# Designing an antibody Fv against vitellogenin-1

A site that mixes greasy side chains with charged ones poses a chemical problem: a binder must cover the former without stripping water from the latter and leaving them unpaired. The site considered here, on vitellogenin-1 (vit-1) of Caenorhabditis elegans, set leucine, isoleucine and aromatic residues among carboxylates and lysines, across strands and loops.

Target sequence: SVCKVQKNQIRTFDDVLYNTPLTTCYSLIAKDCSEEPTFAVLSKKTEKNSEEMIIKVIRGEQEIVAQLQNEEIRVKVDGKKILSEDYSAHQIERLGESDIVIELPEGEVRFDGYTIKTQLPSYSRKNQLCGLCGNNDDESTNEFYTSDNTETKDIEEFHRSYLLKNEECE

Starting Fv: VH: EVQLVQSGAEVKKPGSSVKVSCKASGGTFSSYAISWVRQAPGQGLEWMGVIIPIFGKANYAQKFQGRVTITADESTSTAYMELSSLRSEDTAVYYCARDKSYRGTFDYWGQGTLVTVSS VL: NFMLTQPHSVSESPGKTVTISCTRSSGSIASNFVQWYQQRPGSAPTTVIYEDYQRPSGVPDRFSGSIDSSSNSASLTISGLKTEDEADYYCQSYDSSNHYWVFGGGTKLTVL

Co-folded model of the target and the binder:
């Protein structure tokens, strides 16, 4: 199953498409919400009126942040900029000047500055995933759950529950 | 084969209400968005609102907020649009349209329902 | 809210190429996907372009879409123009801030 984020739209793991613009605040895209979380994928816009995004992947104890700068993907691992020849040591693959894949425990995230594709096995983390990408249960008729595990029929309430708002973003 | 069949033309007086139906066949109803779009004589297309049956929620264009109600009955695979407090400028052809992936790609359109508002 | 502005009418001869513009008044045209609809007289609209560039099954490849960020516009191009292409054409995009679908005013294409 694939969740895709681009152009102010999200297509969930369960193939539900909705319009929800990201902000300059991080939003939770997908997370292992089991009792022992293994990964989280977050994203924000670089600027209020931009389609360009910054991605943050938390993988075990590592924090990976990537963004497009000067038509080239720049990657930081735990705050330290790394060069493309070191990507493989961090389970990151460069597919082109502006296109990378970040390995997850049971999947991957592909990112090019404008599109985020999170791919997980269909059998993985059923009903234990949370975030704007939904729960990956192979049912397009499932209802959305907010970050406090409350069922909602309001897409805007759903989106707001995953927004990490602070004083430095809007 | 997916088809959207709408109820027939109606003639209404100012101040009354109209309820137009849109029956879907040949596909999954609950996971697709159904939008309502109208077109006044000689005018362009105007989006009125949408319902996503799986979410059980309708969203409305601000212009119609308070006058339009969009509902769905999953058991009959039918969506409804009711417009109240009708005025002469509400004379239009009303279309329902299915959004295959909620991307604004209305892949199937109903045949349209002419609503005429005259005294 | 933003508006999508189209020319009121365009005309061209059979076999020629026509381009219909769709200019967004505020915010970037690239922020949301653009769709194009064809409406023949007396008929419901049909989709000829979705997601900026994509053609639905059954739409000839002489229909194409494009985005121009410098002019903040989308374009529908019809090459090899046929008399059956005579119709009204509408562009459409999503207004994320107000959660609704914006249509352009429509362009009447006449094939002479």
């Amino acid at each position: 199953s694939v969740c895709k984020v681009q152009k102010n739209q999200i297509r969930t793991f369960d193939d539900v498409l909705y319009n929800t613009p990201l902000t300059t605040c991080y939003s939770l895209i997908a997370k292992d919400c089991s009792e022992e979380p293994t990964f989280a994928v977050l994203s924000k816009k670089t600027e209020k009126n931009s389609e360009e995004m910054i991605i943050k992947v938390i993988r075990g104890e590592q924090e990976i942040v990537a963004q497009l700068q000067n038509e080239e993907i720049r990657v930081k691992v735990d705050g330290k900029k790394i060069l493309s020849e070191d990507y493989s040591a961090h389970q990151i693959e460069r597919l082109g000047e502006s296109d990378i894949v970040i390995e997850l425990p049971e999947g991957e995230v592909r990112f090019d500055g404008y599109t985020i594709k999170t791919q997980l096995p269909s059998y993985s983390r059923k009903n234990q995933l949370c975030g704007l990408c939904g729960n990956n249960d192979d049912e397009s008729t499932n209802e959305f759950y907010t970050s406090d595990n409350t069922e909602t029929k309001d897409i805007e309430e759903f989106h707001r529950s995953y927004l990490l708002k602070n004083e430095e973003c809007e | 084969e997916v088809q959207l069949v709408q109820s027939g033309a109606e003639v209404k007086k100012p101040g009354s209400s109209v309820k137009v139906s849109c029956k879907a066949s040949g596909g999954t109803f609950s996971s697709y968005a159904i939008s309502w779009v109208r077109q006044a004589p000689g005018q362009g297309l105007e989006w009125m609102g949408v319902i996503i049956p799986i979410f059980g929620k309708a969203n409305y264009a601000q212009k119609f907020q308070g006058r339009v109600t969009i509902t769905a009955d999953e058991s009959t695979s039918t969506a409804y649009m009711e417009l109240s407090s009708l005025r002469s400028e509400d004379t239009a052809v009303y279309y329902c349209a299915r959004d295959k992936s909620y991307r604004g790609t209305f892949d199937y359109w109903g045949q349209g329902t002419l609503v005429t508002v005259s005294s | 809210n933003f508006m999508l502005t189209q020319p009121h009418s365009v005309s061209e001869s059979p076999g020629k190429t026509v381009t219909i513009s769709c200019t967004r008044s505020s915010g970037s045209i690239a922020s949301n996907f653009v769709q194009w609809y064809q409406q023949r007289p007396g008929s419901a609209p049909t989709t000829v372009i979705y997601e900026d560039y994509q053609r639905p099954s059954g739409v000839p490849d002489r229909f194409s879409g494009s985005i121009d960020s410098s002019s903040n516009s989308a374009s529908l191009t019809i090459s090899g123009l046929k008399t059956e292409d005579e119709a009204d054409y509408y562009c459409q995009s999503y207004d994320s801030s107000n959660h609704y679908w914006v249509f352009g005013g429509g362009t009447k294409l006449t094939v002479l």

Numbering ran sequentially along each chain shown, without an antibody numbering scheme. Every structure was predicted and every binding outcome inferred from those structures, with nothing measured. Each trial altered the template, meaning the best design up to that point, beginning with a starting Fv that could not be placed reliably on the target.

Trial 1. The variant with heavy-chain I52V, Y102K and R103W was predicted to bind as poorly as the template. It shortened a CDR-H2 side chain and reversed the order of an aromatic ring and a positive charge in CDR-H3. Neither design had a trustworthy pose, so there were no contacts to interpret, and the template stayed.

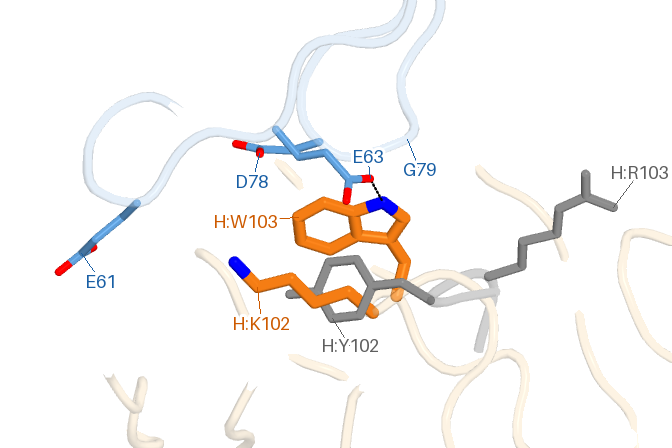
Heavy-chain R103W and Y102K are shown with target Glu61, Glu63, Asp78 and Gly79, the old binder laid onto the new pose, with old side chains gray, new ones orange and target residues blue. Each close-up shows one of several predicted models, with close polar atoms joined by dashes; the text follows the consensus of the predictions, so the two can differ.

Trial 2. With heavy-chain K57H and R103Y and light-chain S31N, modelled binding remained equally poor. Replacing two positive side chains with rings and adding an amide to CDR-L1 left the placement unresolved. None of the substitutions was kept.

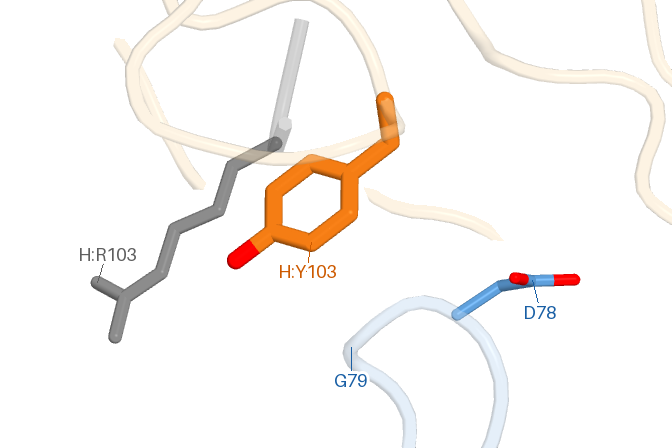
Heavy-chain R103Y is shown with target Asp78 and Gly79, the old binder overlaid on the new pose.

Trial 3. Carrying heavy-chain D99G, K100R and G104S, the binder was greatly improved in predicted binding and became the template. A credible pose emerged, with heavy-chain Arg100 against target Glu63 and Gly79, and heavy-chain Ser104 against target Asp78. Heavy-chain Gly99 made no consistent contact. Removing a carboxylate may have eased the approach to this acidic patch, or moving a glycine may have reshaped CDR-H3, but no substitution could be credited individually.

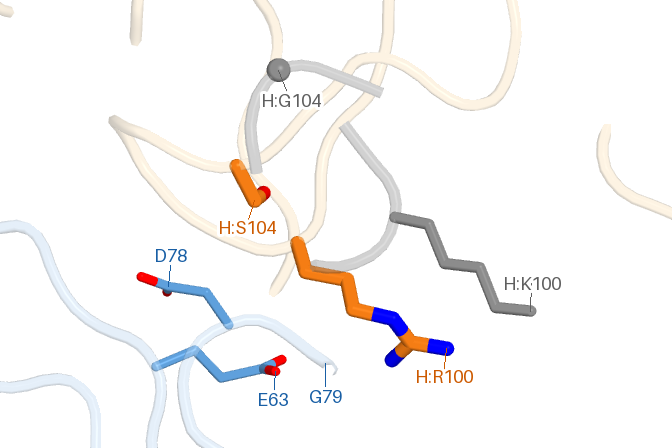
Heavy-chain K100R and G104S are shown with target Glu63, Asp78 and Gly79, the old binder overlaid on the new pose.

Trial 4. The binder with heavy-chain S31N, R100V and S104T fell far short of the template in the prediction and was discarded. Heavy-chain Ser31 had hydrogen-bonded to target Lys56, while heavy-chain Arg100 and Ser104 had met the acidic patch. Afterwards no dependable pose remained. Valine and threonine branch close to the backbone and might have distorted CDR-H3, though their effects could not be separated from the CDR-H1 change.

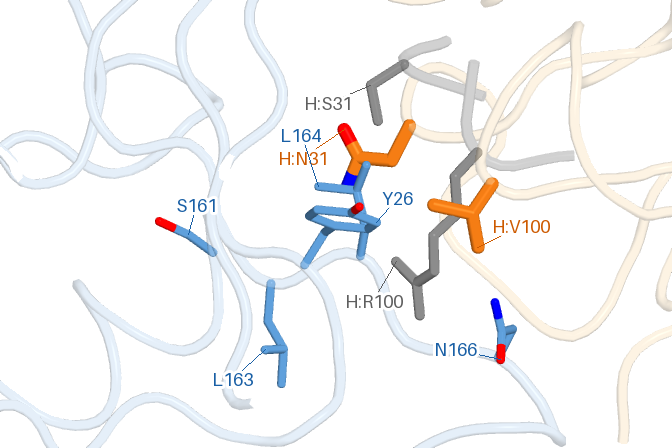
Heavy-chain R100V and S31N are shown with target Tyr26, Leu163, Leu164 and Asn166, the old binder overlaid on the new pose.

Trial 5. Heavy-chain T28Y and S101N with light-chain N98L gave computed binding on par with the template, which stayed. Heavy-chain Thr28 had touched target Leu164 and hydrogen-bonded to target Asn166; the larger tyrosine lay against both and bonded to the backbone of target Tyr26. Heavy-chain Asn101 kept serine's hydrogen bonds to target Asp78 and the target Glu61 backbone. Light-chain position 98 had no lasting contact either way. Heavy-chain Arg103 gained a salt bridge to target Glu61, but the bond to target Lys56 disappeared, so gains and losses may have cancelled.

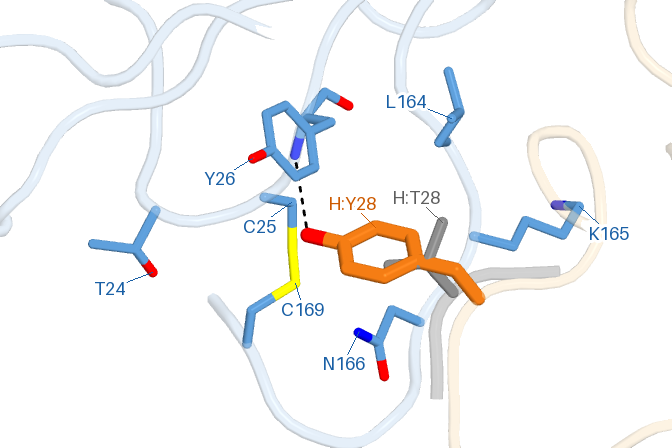
Heavy-chain T28Y is shown with target Tyr26, Leu164 and Asn166.

Trial 6. With only heavy-chain T28Y and S101N, the interface was predicted to bind about as well as before, and the template stood. Heavy-chain Tyr28 repeated its contacts, and heavy-chain Asn101 bonded to the backbones of target Glu61 and Gln62. Salt bridges formed with target Glu61 and Lys80, while CDR-H2 isoleucines lost contact with target Ile58 and Leu28. Comparison with trial 5 suggested that light-chain N98L had mattered little.

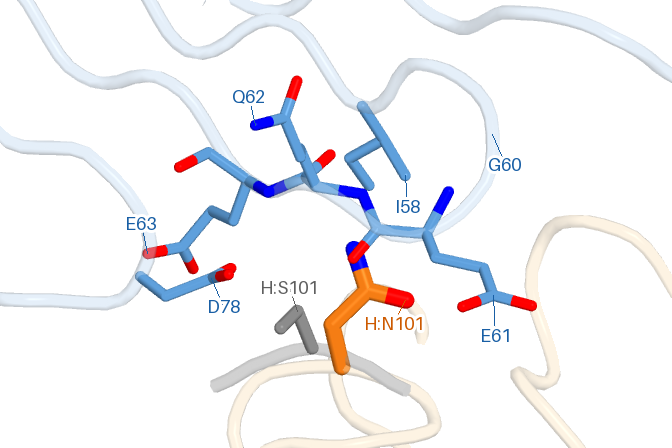
Heavy-chain S101N is shown with target Glu61, Gln62, Glu63 and Asp78.

Trial 7. Carrying heavy-chain R100P, S101K and S104Y, the binder was severely impaired in modelled binding and was dropped. Both serines had contacted target Asp78, and the arginine target Glu63, whereas the variant had no reliable placement. Lysine might seem a natural partner for these acids, but two bulky replacements beside a rigid proline may not have fitted. The responsible substitution could not be identified.

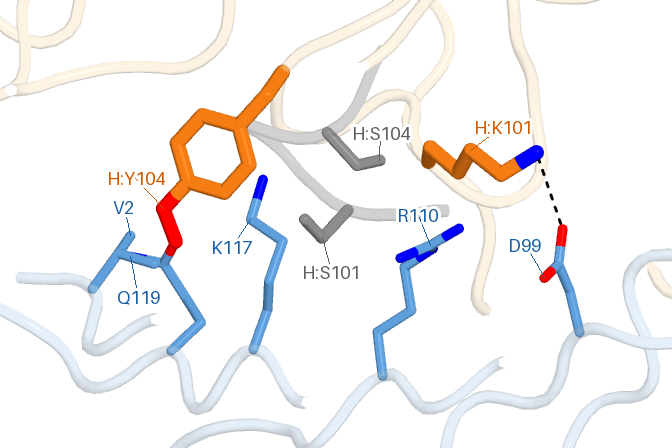
Heavy-chain S101K and S104Y are shown with target Val2, Asp99, Arg110, Lys117 and Gln119, the old binder overlaid on the new pose.

Trial 8. The binder with heavy-chain S31I, Y32H and R100P was predicted to outbind the template and replaced it. Heavy-chain Ile31 traded serine's hydrogen bond to target Lys56 for nonpolar contact with target Tyr26. Heavy-chain His32 lost tyrosine's glancing contact with that lysine, and heavy-chain Pro100 only grazed target Glu63. Heavy-chain Ser101 released the target Glu61 backbone, but new hydrogen bonds joined the heavy-chain Phe55 backbone to target Lys31 and heavy-chain Asn59 to target Glu61. The group may have seated CDR-H2 better. Proline was evidently tolerable in this company, despite trial 7.

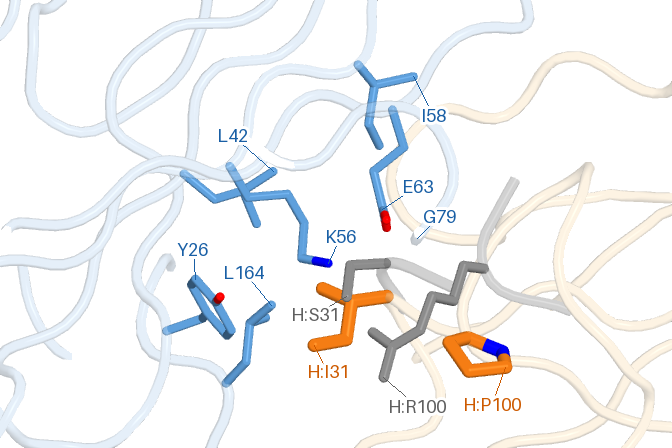
Heavy-chain S31I and R100P are shown with target Tyr26, Lys56, Glu63 and Gly79.

Trial 9. For heavy-chain I52R and S101N, expected binding was level with that of the template, which was retained. Heavy-chain Arg52 lay against target Glu61 where isoleucine had met target Ile58. Heavy-chain Ser101 had rested on target Glu63, but asparagine only brushed target Ile58, Glu61 and Glu63. New packing on target Ala40 and Leu42 perhaps offset contacts lost at target Leu28, Lys31 and Leu164.

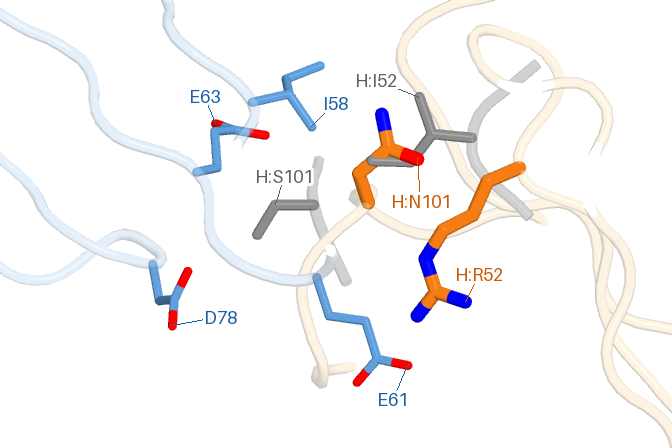
Heavy-chain S101N and I52R are shown with target Ile58, Glu61, Glu63 and Asp78.

Trial 10. With heavy-chain S101Y, the modelled interface bound much as before, and the substitution was not kept. The ring extended serine's contact with target Glu63 to target Asp78 and Gly79, while heavy-chain Phe55 left target Gly60. The tyrosine made no hydrogen bond of its own, and merely covering carboxylates probably earned little.

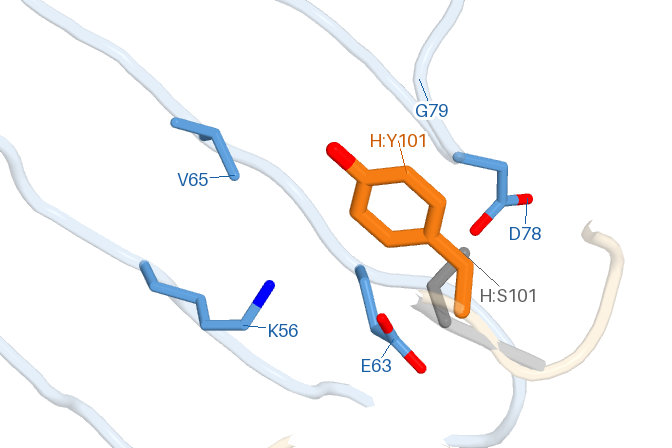
Heavy-chain S101Y is shown with target Lys56, Glu63, Val65, Asp78 and Gly79.

Trial 11. Carrying light-chain F33Y, the binder was essentially unchanged in predicted binding, so the template remained. Either ring rested against target Lys80, and the added hydroxyl found no bonding partner on the target. A hydrogen bond gained between heavy-chain Ser101 and target Glu63 may have balanced losses that included the bond from heavy-chain Asn59 to target Glu61.

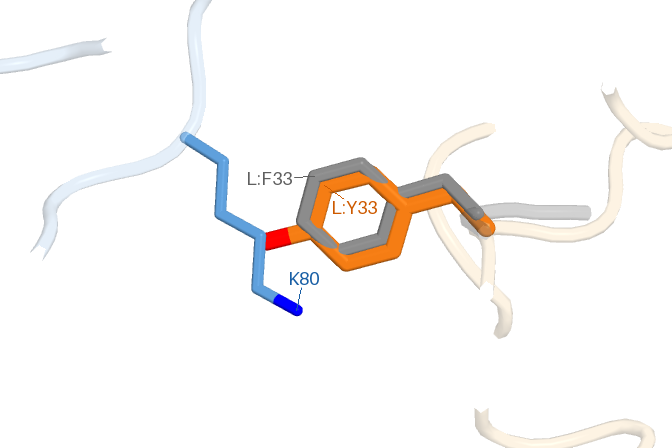
Light-chain F33Y is shown with target Lys80.

Trial 12. The binder with heavy-chain S101N alone was computed to outbind the template and took its place. Where serine had simply touched target Glu63, asparagine hydrogen-bonded to it and also reached target Asp78. Its amide could donate a bond farther from the backbone than serine's hydroxyl, without tyrosine's bulk, which plausibly suited this gap. Trial 9 had used the same template, so heavy-chain I52R had apparently cancelled the benefit. Trials 5 and 6 had combined the asparagine with an earlier template and other substitutions.

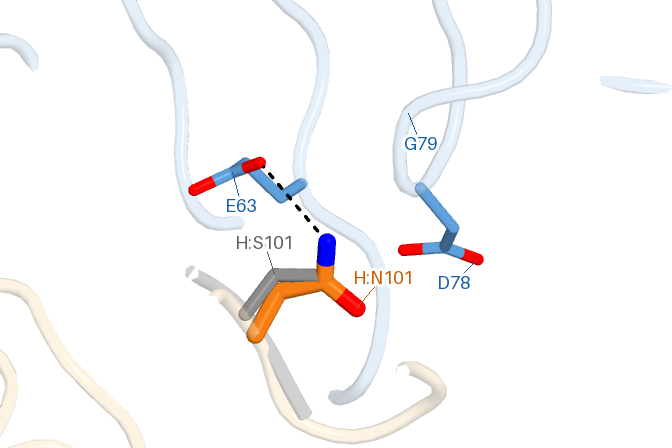
Heavy-chain S101N is shown with target Glu63, Asp78 and Gly79.

Trial 13. For heavy-chain T28Y, I31L and S104T, predicted binding was weaker than that of the template, which stayed. Heavy-chain Tyr28 kept a hydrogen bond to target Asn166 and added contacts with target Tyr26 and Leu164. Heavy-chain Leu31 left target Tyr26 for target Leu42, Lys56 and Leu164, and heavy-chain Thr104 skimmed target Asp78, where serine had no longer held a contact. Meanwhile, heavy-chain Ile54 lost target Leu28, and the heavy-chain Phe55 backbone lost its bond to target Lys31. A poorer overall seating was possible, but similar losses had been tolerated in trial 9, so the contacts did not fully explain the decline.

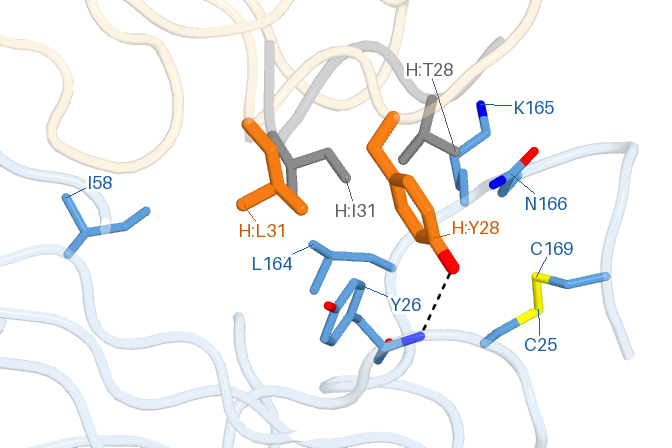
Heavy-chain T28Y and I31L are shown with target Tyr26, Ile58, Leu164 and Asn166.

Trial 14. With light-chain F33Y on the newer template, the interface was expected to bind about the same, and the substitution was left out. This time neither ring engaged the target consistently. Heavy-chain Asn101 gained a bond to the target Asp78 backbone while bonds to target Lys31 and Glu61 were lost, possibly an even exchange.

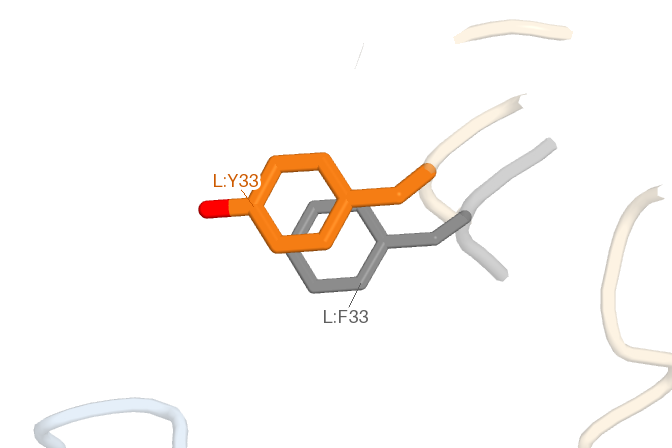
Light-chain F33Y is shown, with no target residue near enough to draw.

The best design overall came from trial 12 and differed from the start by heavy-chain S31I, Y32H, D99G, K100P, S101N and G104S. It was predicted to bind far better than the starting Fv, with moderate confidence in the modelled interface.

Final Fv: VH: EVQLVQSGAEVKKPGSSVKVSCKASGGTFSIHAISWVRQAPGQGLEWMGVIIPIFGKANYAQKFQGRVTITADESTSTAYMELSSLRSEDTAVYYCARGPNYRSTFDYWGQGTLVTVSS VL: NFMLTQPHSVSESPGKTVTISCTRSSGSIASNFVQWYQQRPGSAPTTVIYEDYQRPSGVPDRFSGSIDSSSNSASLTISGLKTEDEADYYCQSYDSSNHYWVFGGGTKLTVL

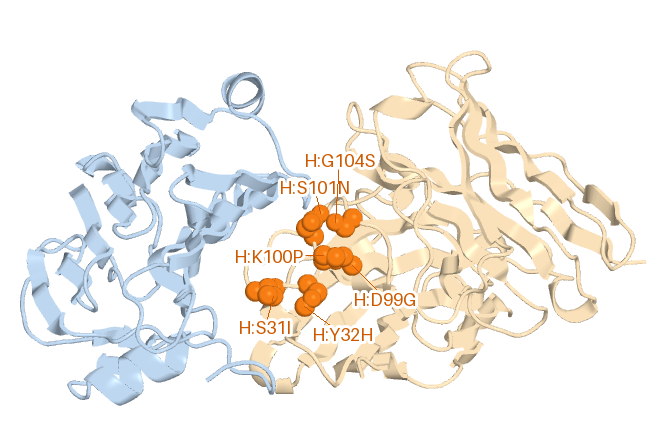
The whole final complex is shown with the target pale blue, the binder pale orange and side chains that differ from the start as orange spheres.

The predictions favored nonpolar side chains over the target's greasy surface. Heavy-chain Ile31 met target Tyr26, heavy-chain Ile54 met target Leu28, and heavy-chain Phe55 covered target Pro37, Thr38, Phe39 and Ile58, while the CDR-H2 backbone bonded to target Lys31. Small residues sufficed at heavy-chain Thr28 and Ser30, facing target Asn166 and Leu164.

At the acidic patch, they favored hydrogen-bond donors and a well-placed positive charge. Heavy-chain Asn101 bonded to target Glu63, and heavy-chain Arg103 formed a salt bridge with target Asp78. Target Glu61 accepted bonds from heavy-chain Asn59 and light-chain Tyr94 and His99, with heavy-chain Tyr102 alongside. Heavy-chain Gly99, Pro100 and Ser104, adopted only within groups, may have supported the loop's shape.

The predictions gave no reason to add bulk simply for more contact: tyrosine at heavy-chain position 28 or 101 never accompanied a gain, nor did a hydroxyl at light-chain position 33. They also argued against arginine at heavy-chain position 52 alongside heavy-chain Asn101 and, more tentatively, against enlarging heavy-chain Ser104, since every combination that did so weakened modelled binding.